Tuning an antibody against a DUF6953 family protein

The target is a DUF6953 family protein from an unclassified Frigoribacterium, possibly just one domain of it: MTTAQDIAHWLLEQIQDNGQRRTYQERIVRIIRNDFGEAWSYRNQNGNWAIDRTILREFGKLKSDHLIWDRSDQSWRIVTDDQLDLIRQREERSKERRAAIKVAGEARIAALTDTERAALQARKGEAAARRAKYRADRAVE

The starting binder is an antibody Fv, made of heavy-chain and light-chain variable domains: VH: EVQLVESGGGLVKPGGSLKLSCAASGFRIRYSFMSWVRQTPEKRLEWVAMISGIKSDTYYPDSVKGRFTISRDNAKNTLYLQMSSLRSEDTAMYYCARLKPYARRYYWGQGTLVTVSA VL: DIQMTQSPASQSASLGESVTITCLASQTVNSEVAWYQQKPGKSPQLLIYAASKRADGVPSRFSGSGSGTKFSFKISSLQAEDFVSYYCQQSWRDTFTFGGGTKLEIK

Here is the predicted structure of the unmutated complex.
Amino acid sequence: MTTAQDIAHWLLEQIQDNGQRRTYQERIVRIIRNDFGEAWSYRNQNGNWAIDRTILREFGKLKSDHLIWDRSDQSWRIVTDDQLDLIRQREERSKERRAAIKVAGEARIAALTDTERAALQARKGEAAARRAKYRADRAVE
Amino acid sequence: EVQLVESGGGLVKPGGSLKLSCAASGFRIRYSFMSWVRQTPEKRLEWVAMISGIKSDTYYPDSVKGRFTISRDNAKNTLYLQMSSLRSEDTAMYYCARLKPYARRYYWGQGTLVTVSA
Amino acid sequence: DIQMTQSPASQSASLGESVTITCLASQTVNSEVAWYQQKPGKSPQLLIYAASKRADGVPSRFSGSGSGTKFSFKISSLQAEDFVSYYCQQSWRDTFTFGGGTKLEIK
């Protein structure tokens, strides 16, 4: 009887066979549906076929640091040590940039006069009211 | 990195039996669709046995059904072909083959020779 | 099972010429066709998979085309080492069936 752990090991082997070449999730899910059964897939929120969550949970237990998921094209690949280092450096730089933006934003708010702060809160309240009305209007339709 | 090494071939008389082995490395045979393919002296290629991955469903053509049995030992990562009631027309080079479904291609070993002759 | 009818069974050609080998499947196999080269004393070696994709390290003079039931394999600018045997193979249902082979001989 085929288990989610079995299919997770199979998935790891497909990725390892491709090595540094990309293994696309869309192609994998088609193979899983054909070879293991449609029950191992579901329609996600975007209407695309997705791999059953229990398979991905078991697969997560098998992955190494060198097995990289690329969210932009929904693929896996195996990377070299140098490539892994570059990926980690890019992630760290992105975290630093987001943190700097947050700190700068907080400093701007802290520097506001009382009048400016009141005006900002009024604009935030007006925007929230517009969003709530929009949602209420769409819910009646 | 992926290797398939066949062994166990030899000379056998008609009506005899022989067991072929295929040692696999670089992947887990338990999860793989595996096959035995033979090449006759006339250079014709014929599949003679298949075993699915985890389910281990087996398939044979009519020419060998009831005489050949494919099996595997997952602990040893080894595929087998038990041949019995051998005939002269079973003389061939026997290859072990692995299906790579994402790449949609088959990977072959180097073969082991079986000769059935009186 | 799906029958693969390969033609011609043999072909003579000269160095530098081009040849085309054909396989017909008895029912659709979409693009699940591979082409193998077999040199004397060796196992078959993959040249083309998925009907038209070259395996790694395969020279560009080898090409494949087709889908459904009719498949072609072409060797352009024949080299001396190309005068060996070639086989098509379908893999549509995880069983594989081979064409009868084509022996390419130098004129």
């Amino acid at each position: 009887m085929t288990t989610a752990q079995d299919i997770a090991h199979w998935l790891l082997e497909q990725i390892q066979d491709n090595g540094q070449r990309r293994t696309y999730q869309e192609r994998i899910v088609r193979i899983i549906r054909n070879d293991f059964g449609e029950a191992w897939s579901y329609r996600n929120q975007n209407g695309n076929w997705a791999i059953d969550r229990t398979i991905l949970r078991e697969f997560g237990k098998l992955k190494s640091d060198h097995l990289i998921w690329d969210r932009s094209d929904q693929s896996w690949r195996i990377v070299t040590d140098d490539q892994l280092d570059l990926i980690r450096q890019r992630e760290e730089r992105s975290k630093e940039r987001r943190a700097a933006i947050k700190v700068a934003g907080e400093a701007r708010i802290a520097a506001l006069t009382d009048t400016e702060r009141a005006a900002l809160q009024a604009r935030k309240g007006e925007a929230a009211a517009r969003r709530a009305k929009y949602r209420a209007d769409r819910a009646v339709e | 990195e992926v290797q398939l090494v066949e062994s166990g071939g030899g000379l056998v008389k008609p009506g005899g039996s022989l067991k072929l082995s295929c040692a696999a490395s670089g992947f887990r045979i338990r999860y793989s669709f595996m096959s035995w393919v033979r090449q006759t002296p006339e250079k014709r290629l014929e599949w003679v046995a298949m075993i699915s991955g985890i389910k281990s469903d087996t398939y044979y053509p009519d020419s060998v059904k009831g005489r050949f049995t494919i099996s595997r030992d997952n602990a040893k990562n080894t595929l087998y072909l038990q041949m019995s009631s051998l005939r002269s027309e079973d003389t061939a080079m026997y290859y072990c083959a692995r299906l790579k479904p994402y790449a949609r291609r088959y990977y072959w070993g180097q073969g082991t020779l079986v000769t059935v002759s009186a | 099972d799906i029958q693969m009818t390969q033609s011609p069974a043999s072909q003579s050609a000269s160095l530098g010429e081009s040849v085309t080998i054909t396989c017909l499947a008895s029912q659709t196999v979409n693009s699940e066709v591979a082409w193998y080269q077999q040199k004397p004393g060796k196992s078959p070696q993959l040249l083309i998979y998925a009907a038209s994709k070259r395996a790694d390290g395969v020279p560009s003079r080898f090409s494949g085309s087709g889908s459904g039931t009719k498949f072609s394999f072409k060797i352009s600018s024949l080299q001396a080492e190309d005068f060996v045997s070639y086989y098509c193979q379908q893999s549509w249902r995880d069983t594989f069936t081979f064409g009868g082979g084509t022996k390419l001989e130098i004129k």

Residues are numbered sequentially along each chain, not by an antibody scheme. The target site is mostly helical, mixing acidic residues (Asp6, Glu13, Asp17, Asp35), hydrophobic ones (Trp10, Ile28, Ile31, Phe36) and the basic Arg21 and Arg27. All structures and binding outcomes here are computed predictions, with nothing measured in the lab.

At the start, the heavy-chain loops CDR-H1 and CDR-H2 sit near target Asp6, while CDR-H3 reaches residues from Trp10 to Ile31. Light-chain Asp56 forms a salt bridge with target Arg21. Each step mutates the best design so far and is compared with it.

Q: What happens with heavy-chain Y102W, in CDR-H3?

A: The design ranks lower. Heavy-chain Tyr102 lies against target Asn18, Thr23, Arg27, Ile28 and Ile31. It hydrogen-bonds to the backbone of target Tyr24, and its own backbone bonds to Arg27. The tryptophan variant cannot be placed reliably, so its contacts are unknown. A bulkier ring with no hydroxyl may fit this partly polar spot poorly.

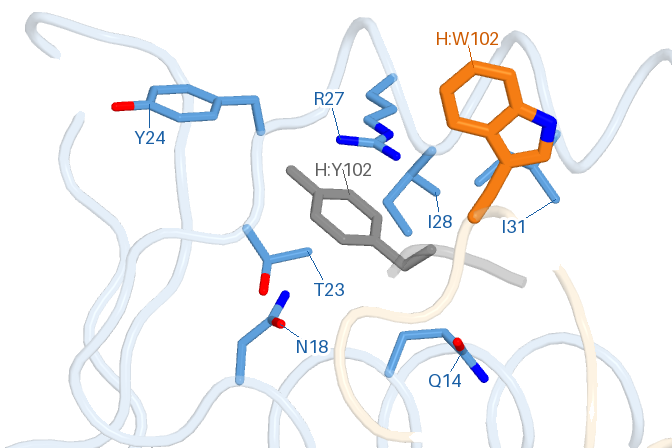
Heavy-chain Y102W is overlaid on the earlier pose, with the old side chain gray, the new one orange and target residues including Tyr24, Arg27 and Ile31 blue. In every panel, a dashed line is a polar contact in that particular model; the text goes by what most predictions agree on, which may be fewer bonds.

Q: How about heavy-chain P101T and Y102L together?

A: This pair ranks lower. Heavy-chain Pro101 rests on target Trp10 and Gln14, and no dependable binding position emerges for the variant. Threonine loosens a backbone that proline constrains, while leucine lacks the tyrosine's ring and hydroxyl. Either change could be responsible.

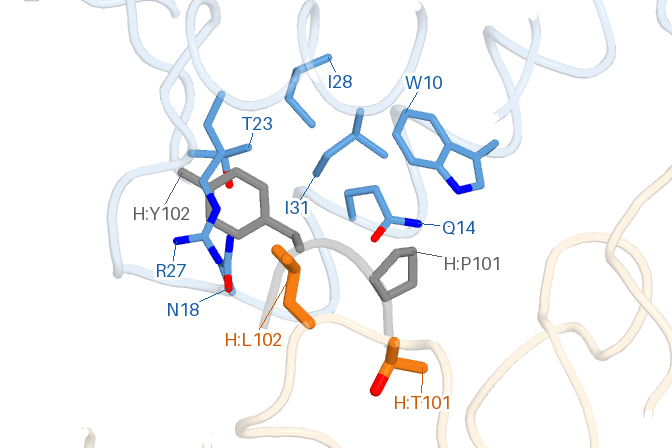
Heavy-chain P101T and Y102L are overlaid on the earlier pose near target Trp10, Gln14 and Arg27.

Q: What does heavy-chain I54L do in CDR-H2?

A: It ranks about level and is not kept. Isoleucine touches target Asp6, and leucine also reaches Ile7 and Phe36. These hydrophobic neighbors suit leucine chemically, yet the added contacts bring no clear gain.

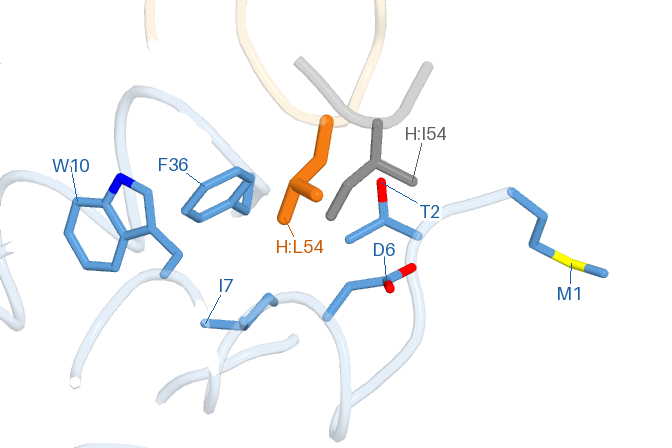
Heavy-chain I54L is shown with target Asp6, Ile7, Trp10 and Phe36.

Q: What if heavy-chain F27E, in CDR-H1, is paired with Y102K?

A: The result ranks lower. Heavy-chain Phe27 only grazes target Glu13, whereas Tyr102 is closely engaged, and the variant's placement is uncertain. Glutamate might repel target Glu13, and lysine might repel Arg27, but this step cannot separate the two.

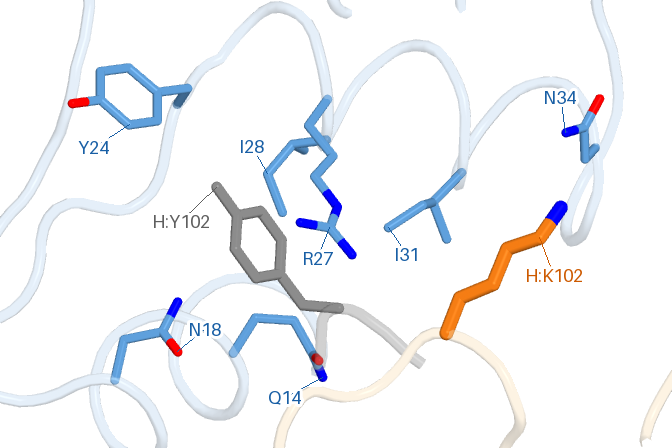
Heavy-chain Y102K is overlaid on the earlier pose among target Tyr24, Arg27 and Ile31.

Q: And heavy-chain F27N alone?

A: It ranks lower, so the starting design stays. The new contacts cannot be trusted, and losing a glancing touch with target Glu13 hardly explains the drop. Phenylalanine here often supports the shape of CDR-H1, which a small polar asparagine may fail to do.

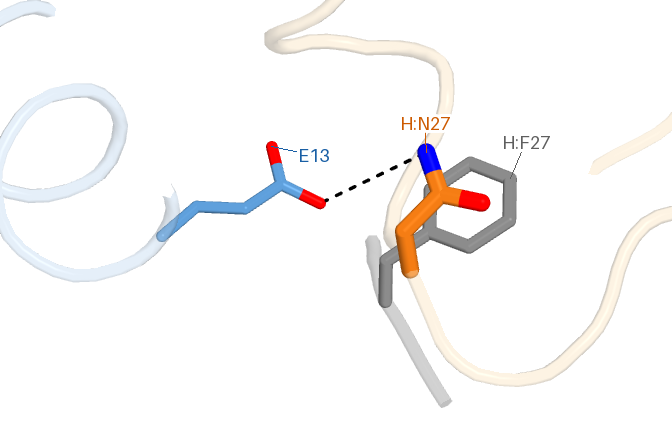
Heavy-chain F27N is shown beside target Glu13.

Q: What comes of heavy-chain G53T, in CDR-H2?

A: It ranks higher and becomes the best design so far. Glycine has no consistent target contact, while threonine packs against target Phe36. Elsewhere, heavy-chain Arg28 gains contact with target His9. The small, branched side chain plausibly fills empty space beside the aromatic ring.

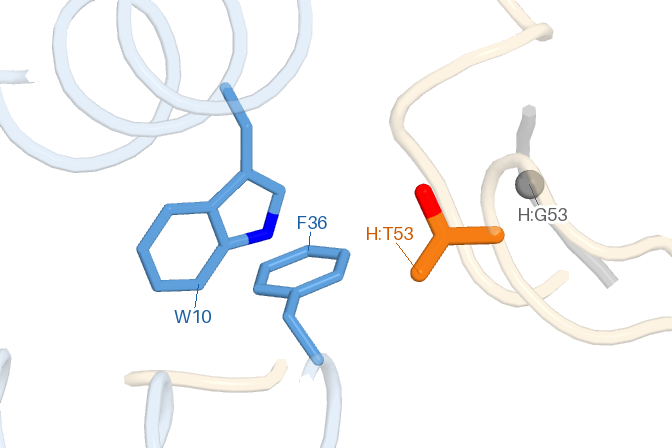
Heavy-chain G53T is shown with target Trp10 and Phe36.

Q: With G53T in place, how does heavy-chain Y102Q fare?

A: Glutamine ranks lower. The tyrosine still holds its contacts around target Tyr24 and Arg27, while the variant has no well-defined placement. Glutamine can form hydrogen bonds, but is probably a poorer partner for hydrophobic Ile28 and Ile31 on the target.

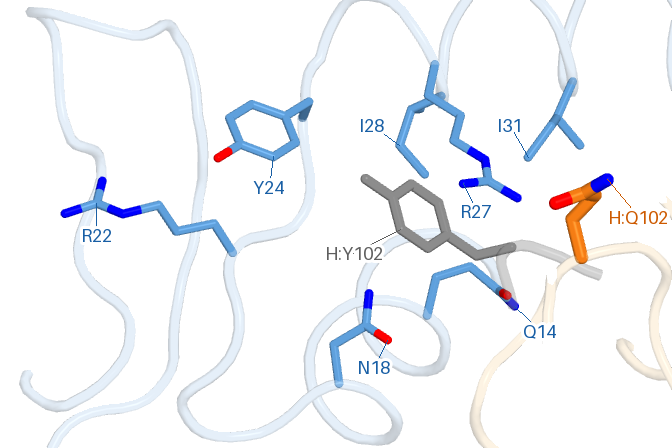
Heavy-chain Y102Q is overlaid on the earlier pose near target Tyr24, Arg27, Ile28 and Ile31.

Q: What about heavy-chain Y31T, in CDR-H1?

A: This ranks far lower. In the best design so far, heavy-chain Tyr31 hydrogen-bonds to target Asp6 and lies along Asp6, His9, Trp10 and Glu13, one face of a helix. The prediction leaves threonine's contacts unresolved, but it is likely too short to span those turns.

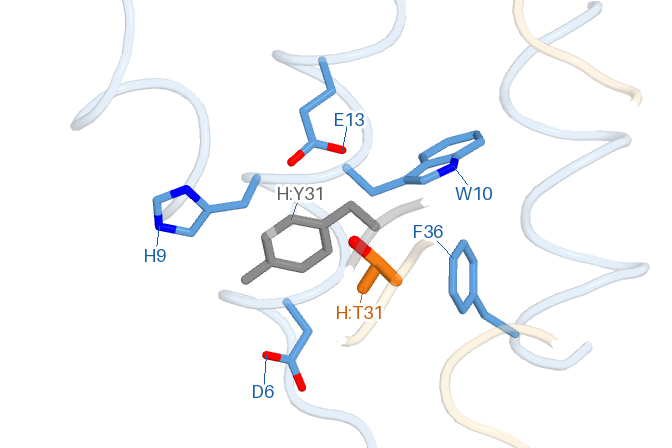
Heavy-chain Y31T is shown with target Asp6, His9, Trp10 and Glu13.

Q: How does the design respond to heavy-chain K55I, in CDR-H2?

A: It ranks far lower. Heavy-chain Lys55 only brushes target Thr2, Asp35 and Phe36, and the variant has no reliable placement, so contacts do not explain the size of the fall. A flexible positive side chain may suit the vicinity of target Asp35 better than a branched hydrophobic one.

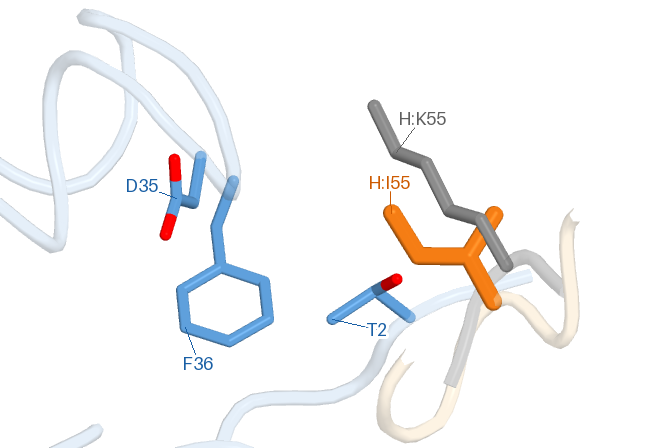
Heavy-chain K55I is shown near target Thr2, Asp35 and Phe36.

Q: What do heavy-chain F27L and Y31H do together?

A: The combination ranks far lower. Heavy-chain Phe27 skims target Glu13 and Tyr31 covers the helix face, but where their replacements sit is unclear. Histidine keeps a ring yet lacks tyrosine's reach. Since both positions have ranked lower when mutated alone, neither can take sole blame.

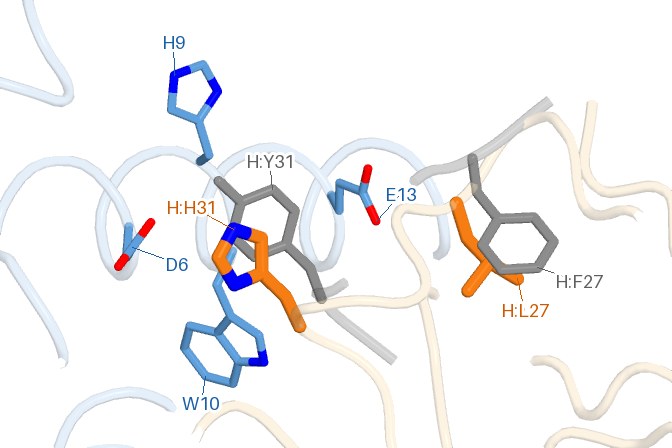
Heavy-chain F27L and Y31H are overlaid on the earlier pose beside target Asp6, His9, Trp10 and Glu13.

Q: What happens when heavy-chain Y102L comes with R105T, also in CDR-H3?

A: The ranking is about unchanged, and neither mutation is kept. Leucine retains the backbone hydrogen bond to target Arg27 and packing against Ile31, but loses the tyrosine's other contacts. Heavy-chain Arg105 sits near the like-charged target Arg21, whereas threonine makes no lasting contact. Heavy-chain Arg104 is also no longer close to target Arg27. Reduced repulsion may offset the lost packing, though R105T is not tested alone.

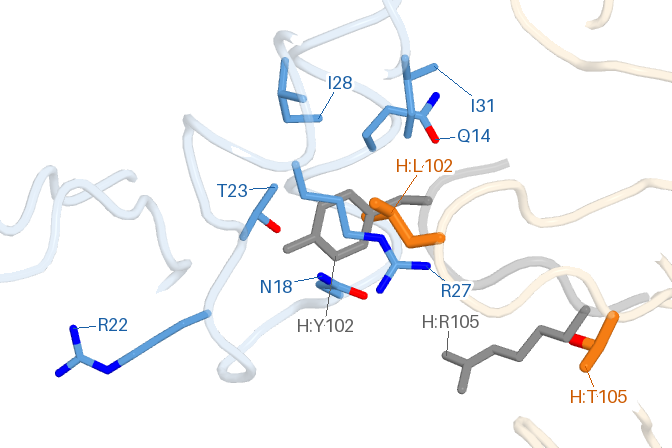
Heavy-chain Y102L and R105T are shown with target Asn18, Arg27, Ile28 and Ile31.

Q: How about heavy-chain R30W, in CDR-H1, with K55H?

A: Together they rank far lower. Heavy-chain Arg30 forms a salt bridge with target Asp6, and Lys55 lightly touches target Thr2, Asp35 and Phe36. The variant's contacts are too uncertain to read. Removing positive charge near acidic residues is a plausible cost of either mutation.

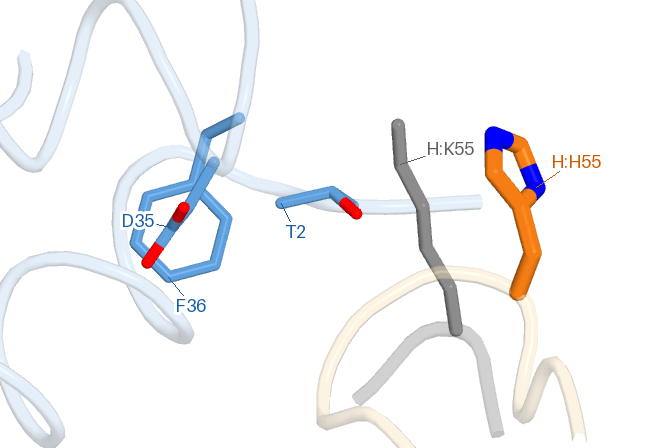
Heavy-chain K55H is overlaid on the earlier pose near target Thr2, Asp35 and Phe36.

Q: What comes of heavy-chain K100R and P101V, in CDR-H3?

A: The pair ranks higher, and both are carried forward. Arginine keeps the lysine's packing against target Asp17 and adds a hydrogen bond to that residue's backbone. Valine trades the proline's contact with target Gln14 for hydrophobic Ile31, and heavy-chain Thr53 now also meets target Trp10. Added hydrogen bonding and better-matched packing could each help, but their shares are unknown.

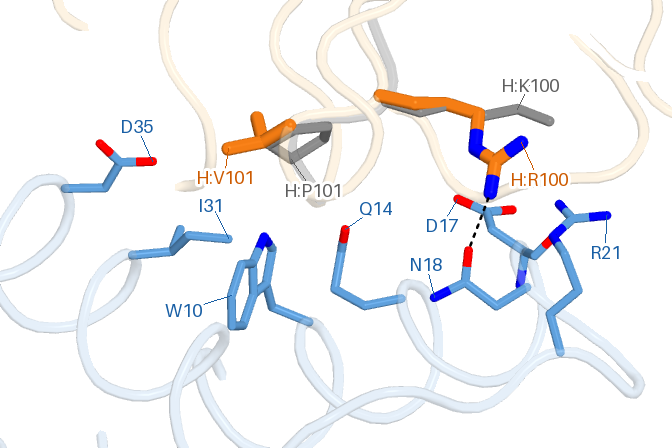
Heavy-chain K100R and P101V are shown with target Trp10, Gln14, Asp17 and Ile31.

Q: What does heavy-chain V101G do?

A: Glycine ranks higher and is kept. It gives up valine's contact with target Ile31 and only skims Gln14 and Arg27, but its neighbors rearrange. Heavy-chain Arg100 leaves target Asp17 for a salt bridge with Asp35. The backbone of heavy-chain Tyr102 gains a hydrogen bond to target Gln14, and heavy-chain Ala103 settles against target Asp17, while heavy-chain Arg98 loses its bridge to target Glu13. Glycine's small size and backbone freedom probably let the loop seat differently.

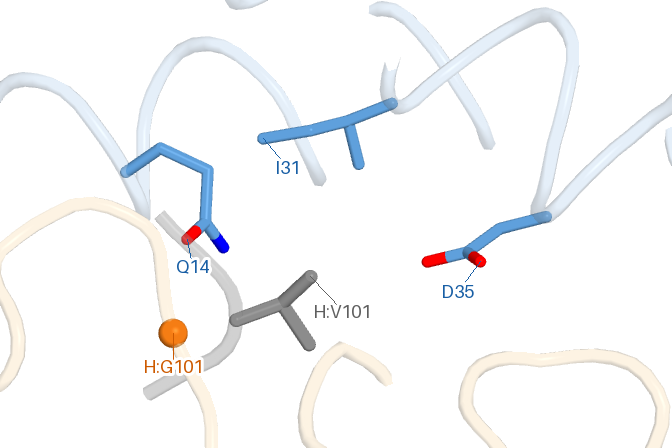
Heavy-chain V101G is shown with target Gln14, Ile31 and Asp35.

The best design overall carries heavy-chain G53T, K100R and P101G. It ranks far higher than the start, and its interface is predicted with confidence.

Its sequence is: VH: EVQLVESGGGLVKPGGSLKLSCAASGFRIRYSFMSWVRQTPEKRLEWVAMISTIKSDTYYPDSVKGRFTISRDNAKNTLYLQMSSLRSEDTAMYYCARLRGYARRYYWGQGTLVTVSA VL: DIQMTQSPASQSASLGESVTITCLASQTVNSEVAWYQQKPGKSPQLLIYAASKRADGVPSRFSGSGSGTKFSFKISSLQAEDFVSYYCQQSWRDTFTFGGGTKLEIK

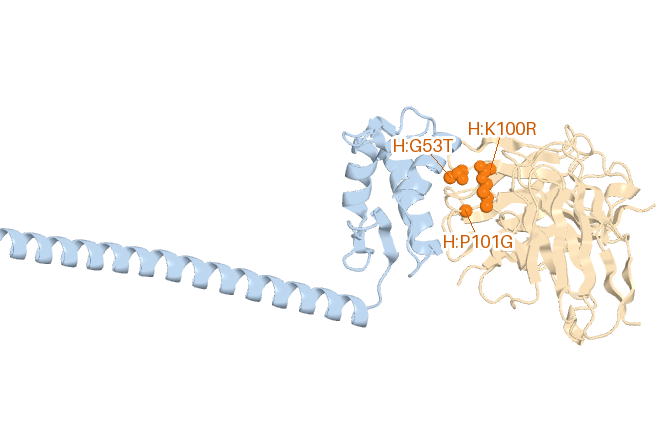
The whole complex shows the target in pale blue and the binder in pale orange, with orange spheres marking heavy-chain G53T, K100R and P101G.

For this target, the predictions favor an interface carried by the heavy chain, with tyrosine at position 31 along the target's Asp6 to Glu13 helix and at position 102 beside target Arg27 and Ile28. They also favor positive side chains facing acidic ones: heavy-chain Arg30, Arg98 and Arg100 pair with target Asp6, Asp17 and Asp35, respectively. Light-chain Asp56 supplies the reverse pairing with target Arg21. A compact threonine suits heavy-chain position 53, against target Trp10 and Phe36, and glycine suits position 101, apparently by freeing its neighbors.

The predictions argue against shortening heavy-chain Tyr31, and against replacing heavy-chain Phe27 or Lys55 despite their faint contacts. Every design that replaces heavy-chain Tyr102 ranks lower, except leucine paired with R105T, which only draws level. Heavy-chain Arg104 and Arg105 still sit near target arginines, so added positive charge there is expected to be a poor fit.